The target was a bacterial YopX domain-containing protein. Its binding site combined an exposed β-strand, the loops at either end of that strand and a neighbouring helix.

Target sequence: MEKIIKHSGEKFKIRHYFDADVKKSIVDPDTGEIYERRLGDIEGIEIYSSTGELLGSFDYVDFENNKLIKKVIGQIY

The starting design was a 72-residue minibinder: GEEEEEYVARKLKRIGIRILKIIMSSNGIEVEDDQIQVYFLGRNEIEVEVEINGKRFEVRIRFPKSFIKRLQ

Structures and outcomes alike were computed, with a prediction rather than an assay deciding each comparison. In the starting model, the binder's third strand paired with target Leu55, Ser57 and Asp59, while its first helix lay against target Phe58 and the helical stretch from Leu68 to Ile76. Each variant was made from, and compared with, the best design so far, called the parent.

I19Y/K55W/F67W put larger aromatics at three binder positions. Ile19, in the first helix, had touched target Phe58, Gln75 and Ile76; Lys55, in the third strand, target Tyr60; and Phe67, in the second helix, target Ile76. Carrying these mutations, the binder was predicted to attach far less firmly, and the parent stayed. No reliable arrangement of the complex emerged. Crowding at position 19 was plausible, but no single mutation could be blamed.

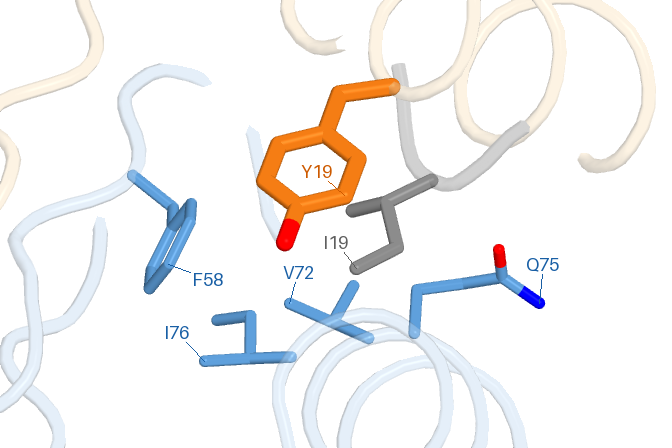
I19Y beside target Phe58, Val72, Gln75 and Ile76, with the old side chain gray, the new one orange and target residues blue. Each close-up shows one of several predicted models, with close polar atoms joined by dashes; the text counts only contacts that most of the models share.

N27Q lengthened an amide in the binder's first helix, where Asn27 had hydrogen-bonded to the backbone of target Tyr60. Placed in the parent, it left predicted binding about where it was and was not kept. Glutamine made the same bond, which suggested that either amide could reach this partner.

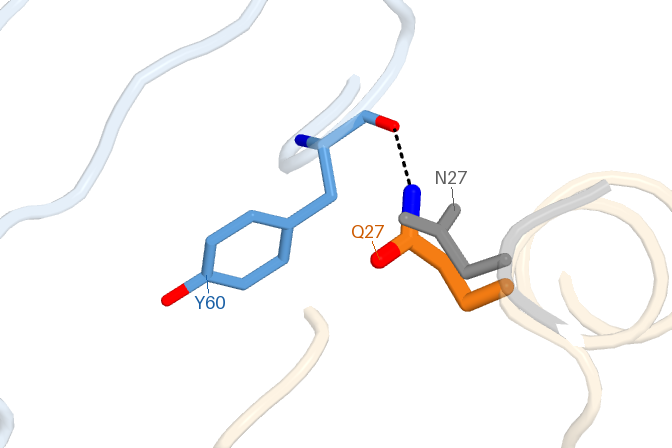
N27Q beside target Tyr60.

Consider F67W alone, which enlarged the binder ring resting on target Ile76. It made little difference to predicted binding and was not adopted. Tryptophan still lay against Ile76 and added a hydrogen bond to its backbone. Elsewhere, binder Pro64 reached target Leu55, and binder Arg18 traded its hydrogen bond to target Gln75 for packing. Gains and losses may have cancelled, and F67W by itself did not account for the earlier triple's large loss.

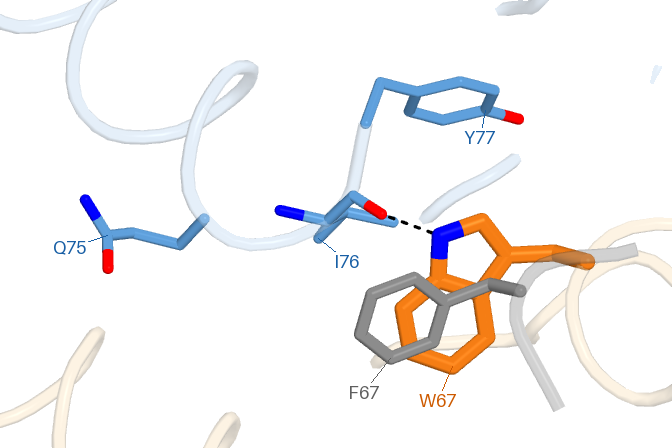
F67W with target Gln75, Ile76 and Tyr77.

I22T put a smaller, polar residue in the first helix, where binder Ile22 had leaned on target Lys71 and Gln75. What this did to modelled binding was essentially nothing, so the parent remained. Threonine retained only the Lys71 contact, while binder Arg18 now packed against Gln75. With polar neighbours, this position apparently had little need of a large hydrophobic group.

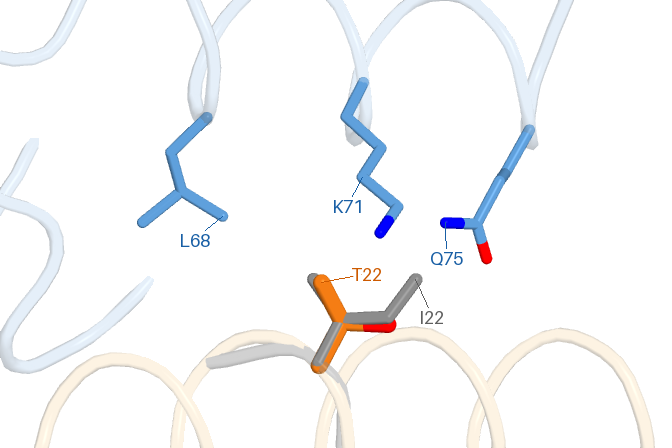
I22T near target Leu68, Lys71 and Gln75.

F57W enlarged a ring on the binder's third strand, where Phe57 had rested against target Tyr60. The variant's predicted binding underperformed the parent's, and it was dropped. Tryptophan still touched Tyr60. Binder Glu47 gained a salt bridge to target Lys24, while binder Arg56 came close to the like-charged target Arg37. The bulkier ring may have nudged the strand into a less favorable position.

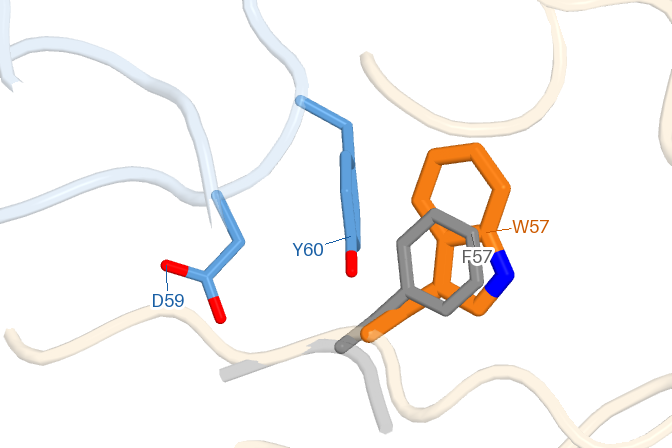
F57W beside target Asp59 and Tyr60.

K55L/E58P/F67L changed the binder residues lying on target Tyr60 and Ile76, along with third-strand Glu58. That glutamate's backbone had hydrogen-bonded to both the backbone and the side chain of target Asp59, despite their like charges. Predicted affinity decreased, and the parent was retained. The binder shifted: Leu55 had no lasting partner, Leu67 only grazed target Ile76, and Pro58 met target Leu39 instead of bonding to Asp59. Binder Asn27 also lost its hydrogen bond, and binder Ile23 left target Phe58. Proline lacks the amide hydrogen used in strand pairing, making it a likely but unisolated cause.

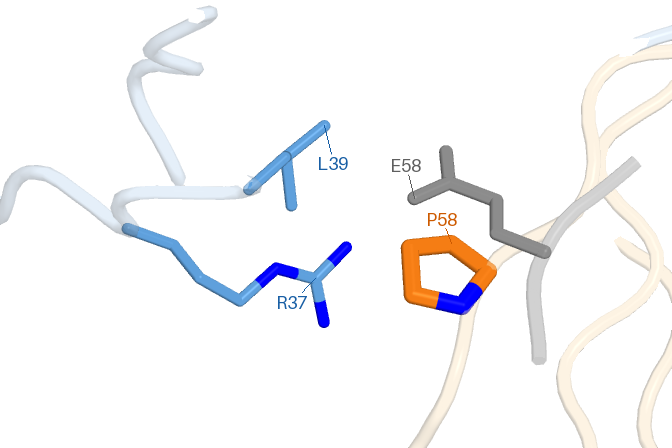
E58P near target Arg37 and Leu39, with the old binder laid onto the new pose.

I23Y/E58R/R70W altered both binder helices and the pairing strand. Ile23 had sat against target Phe58 and Val61, Glu58 had paired with target Asp59, and Arg70 had scarcely reached target Ile76. With these mutations, the binder was expected to hold far less firmly, and none was kept. The prediction gave no dependable placement, so contacts could not explain the loss, although tyrosine may have been too large for position 23.

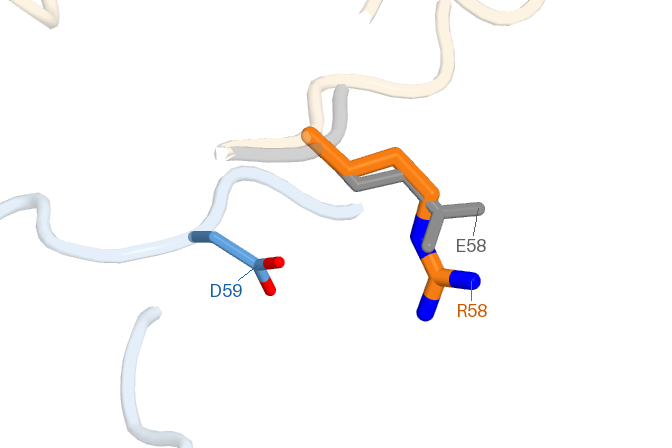
E58R beside target Asp59, with the variant laid onto the parent's pose.

R56L removed a positive charge from the third strand, where binder Arg56 had only brushed target Asp59 and Tyr60. Introduced into the parent, it shifted predicted binding favorably, and this variant became the new parent. Leucine touched those residues just as lightly, so direct contacts did not explain the gain. One possibility was relief of repulsion from target Arg37, which the arginine had approached in the F57W variant.

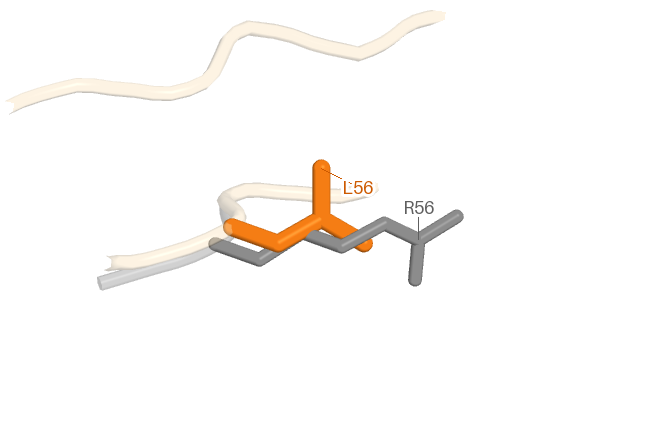
R56L, with no target residue close enough to be drawn.

Take F57R/R60T/R62Y, all on the binder's third strand. In the new parent, Phe57 touched target Tyr60, while Arg60 and Arg62 paired with target Ser57 and Leu55 and made side-chain hydrogen bonds to Ser57 and the backbone of target Leu54, respectively. The combination hurt predicted binding and was discarded. Backbone pairing survived, Arg57 still met Tyr60, and Tyr62 spread over target Leu54, Leu55 and Gly56. However, those side-chain bonds vanished and binder Lys55 left Tyr60, losses that may have outweighed the added packing.

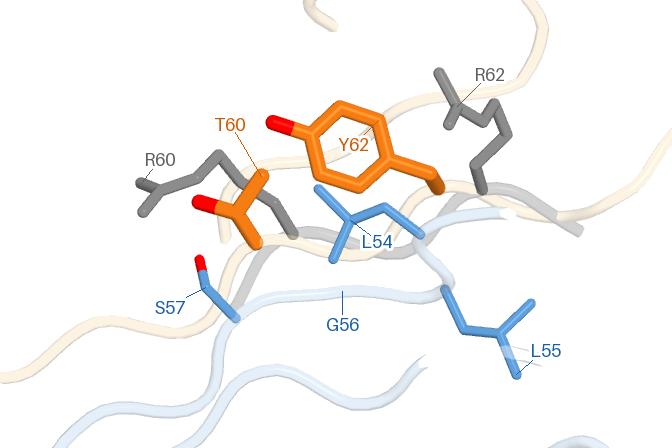
R62Y and R60T along target Leu54, Leu55, Gly56 and Ser57.

R18Q/L56Q/I61V replaced the binder arginine bonded to target Gln75, the leucine skimming target Asp59 and Tyr60, and the third-strand isoleucine lying on target Phe58. Its effect on computed binding was to reduce it, and the parent stood. Gln18 hardly reached Gln75, though binder Ile15 now did; Gln56 stayed peripheral; and Val61 touched target Phe58 and Ile76. The lost hydrogen bond was a reasonable suspect, but the mutations were not tested separately.

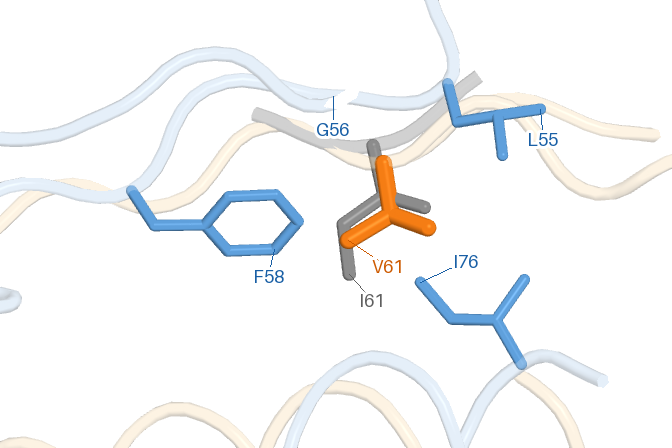
I61V among target Leu55, Gly56, Phe58 and Ile76.

E58I removed the binder's negative charge next to target Asp59, the partner of Glu58's backbone. In the prediction, this variant's binding fell short of the parent's, so glutamate stayed. Isoleucine preserved the main-chain pairing but lost the bond to the Asp59 side chain, while binder Glu47 and Glu49 formed salt bridges with target Lys24. Local backbone geometry may have mattered more than the apparent charge conflict.

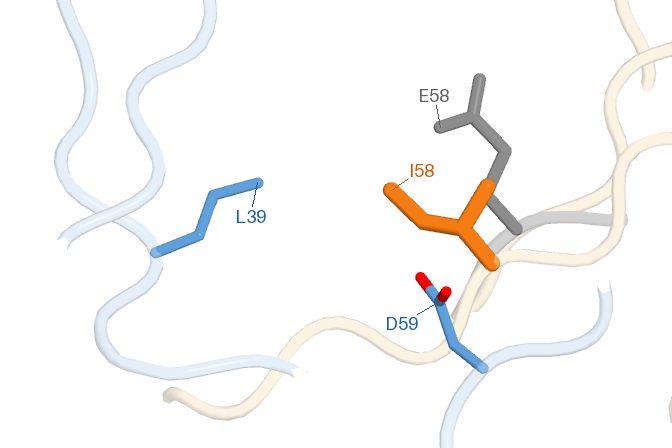
E58I near target Leu39 and Asp59.

F67Y added a hydroxyl to the binder ring that lay on target Ile76. Predicted affinity was roughly maintained, and the parent was unchanged. Tyrosine kept that contact, and binder Pro64 gained one with target Leu55. Together with F67W, this suggested that the position had little preference among these aromatics.

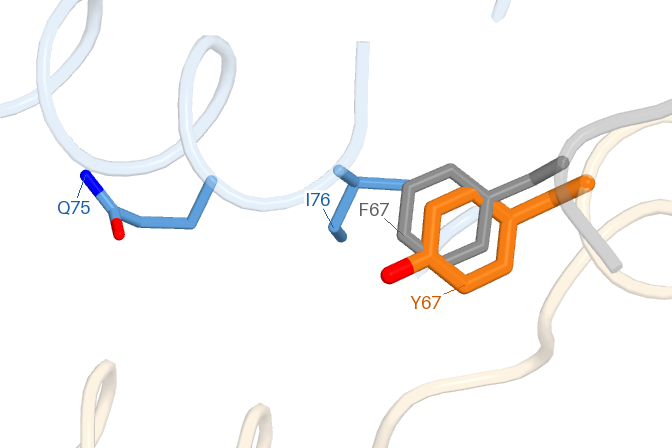
F67Y beside target Gln75 and Ile76.

E58V placed a short, branched side chain where binder Glu58 had paired with target Asp59. Carrying it, the binder was predicted to attach less firmly, and the mutation was set aside. Valine made only glancing contact with Asp59, without the backbone hydrogen bonds. As with isoleucine, removing the charge seemed to come at the cost of strand alignment.

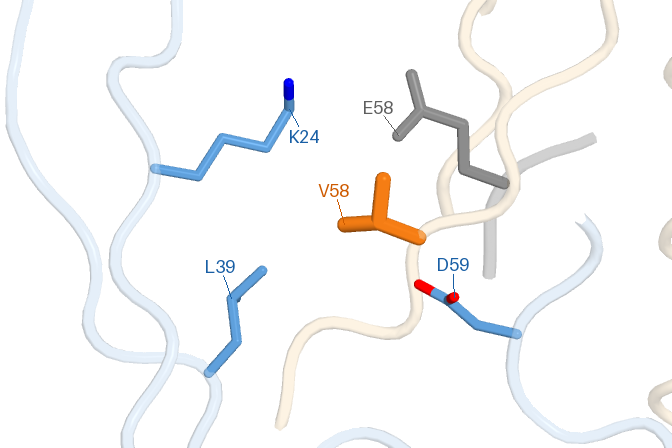
E58V with target Lys24, Leu39 and Asp59.

L56F put a ring where binder Leu56 had lightly touched target Asp59 and Tyr60. In the parent, it left modelled binding essentially unchanged, and leucine was retained. Phenylalanine settled against target Leu39 without evident benefit, consistent with the idea that losing arginine mattered more here than adding bulk.

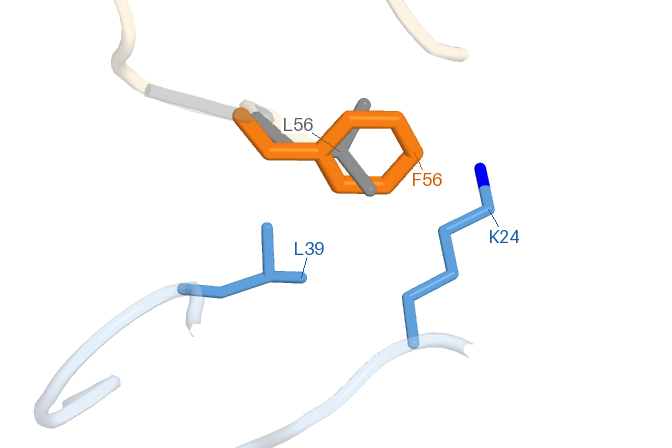
L56F near target Lys24 and Leu39.

Now consider R18N/F57M/E58R, at binder residues that had engaged target Gln75, Tyr60 and Asp59, respectively. It hurt predicted binding and was not carried forward. Arg58 kept the backbone bonds and formed a salt bridge with Asp59, and Met57 still touched Tyr60. But Asn18 lost the hydrogen bond to Gln75, and binder Lys55 slipped off Tyr60. Those losses may have masked a useful charge pair, or arginine may itself have been unhelpful; this variant could not distinguish the two.

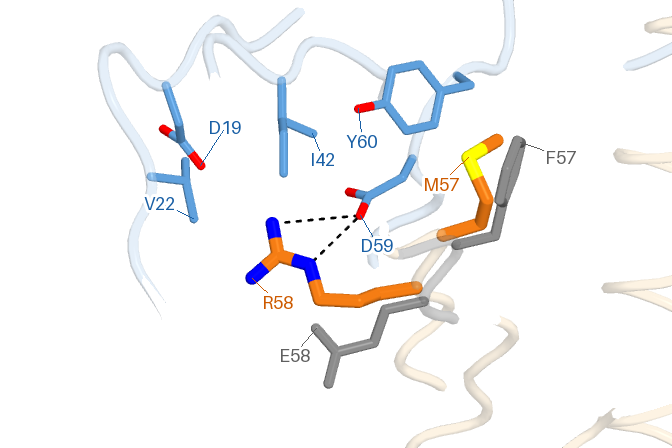
E58R and F57M with target Asp19, Val22, Ile42, Asp59 and Tyr60.

I23W greatly enlarged the first-helix residue that had fitted against target Phe58 and Val61. What it did to predicted binding was reduce it sharply, and the parent stayed. The binder moved, and Trp23 lay against target Leu68 instead. Binder Ile19 lost target Ile76, binder Ser26 lost Leu68, and binder Asn27 no longer bonded to target Tyr60. The indole probably did not fit the original space and displaced the helix, in keeping with the large loss for the variant containing I23Y.

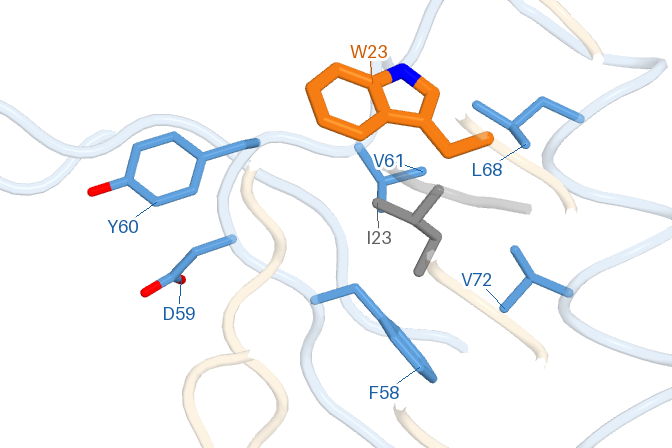
I23W among target Phe58, Tyr60, Val61, Leu68 and Val72.

E58F/V59I/F67Y changed binder Glu58, paired with target Asp59; its strand neighbour Val59, resting on target Phe58; and Phe67, on target Ile76. The variant's computed binding fell far below the parent's, and it was rejected. Ile59 and Tyr67 kept their partners, but the new phenylalanine lost the bonds to Asp59, and binder Glu47, Glu49 and Leu56 engaged target Lys24. Since F67Y alone had been neutral, suspicion fell on the strand mutations, without separating them.

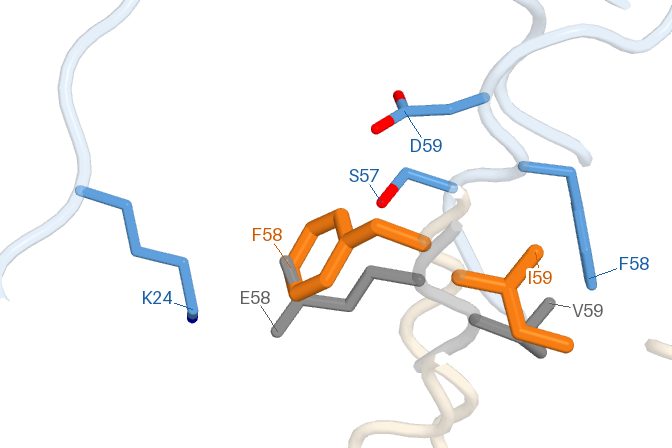
E58F and V59I near target Lys24, Ser57, Phe58 and Asp59.

E49Y/R62N/F67K spanned the binder's second strand, third strand and second helix. Glu49 had no persistent target contact, Arg62 had bonded to the backbones of target Leu54 and Leu55, and Phe67 had rested on target Ile76. Predicted affinity increased, and this variant became the parent. Tyr49 also lacked a steady partner. Asn62 gave up the Leu54 bond but still paired with Leu55 and now packed against it. Lys67 lay along Ile76 and hydrogen-bonded to the backbone of target Gln75. Binder Arg70 bonded to the backbone of target Tyr77, and binder Ile15 replaced Ile22 against Gln75. Positive side chains may have suited the exposed carbonyls at the end of the target helix, although no mutation could be credited alone.

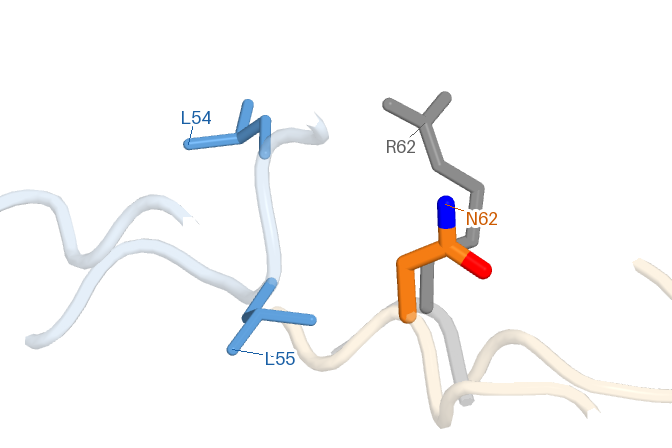
R62N beside target Leu54 and Leu55.

The best design overall carried E49Y/R56L/R62N/F67K. Its interface was modelled with confidence, and it was predicted to bind far better than the starting design.

Final sequence: GEEEEEYVARKLKRIGIRILKIIMSSNGIEVEDDQIQVYFLGRNEIEVYVEINGKLFEVRINFPKSKIKRLQ

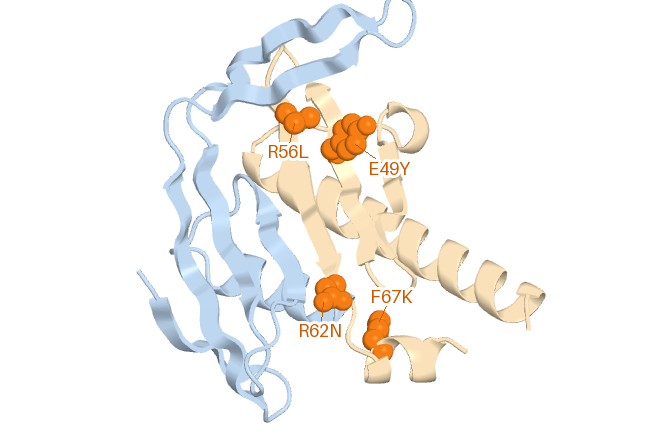
The final complex, with the target pale blue, the binder pale orange and side chains that differ from the start shown as orange spheres.

Taken together, the predictions favored a binder whose positions 58, 60 and 62 paired through their backbones with target Asp59, Ser57 and Leu55. Glutamate remained the preferred residue at binder position 58 despite the nearby acid: every variant replacing it did worse, including the single isoleucine and valine mutations. Beside that strand, compact aliphatic residues at binder positions 19, 23, 59 and 61 covered target Phe58. Large aromatics were best avoided at position 23, and possibly at 19, while phenylalanine was preferred to tryptophan at binder position 57, against target Tyr60.

Around this core, the predictions favored leucine or phenylalanine over arginine at binder position 56 and, less certainly, keeping binder Arg18 to reach target Gln75. Binder positions 22 and 27 tolerated the modest changes tried. Exchanging aromatics at binder position 67 brought no clear gain, whereas lysine there, offering both packing and a hydrogen bond at the end of the target helix, was favored in combination with binder Asn62 and Tyr49.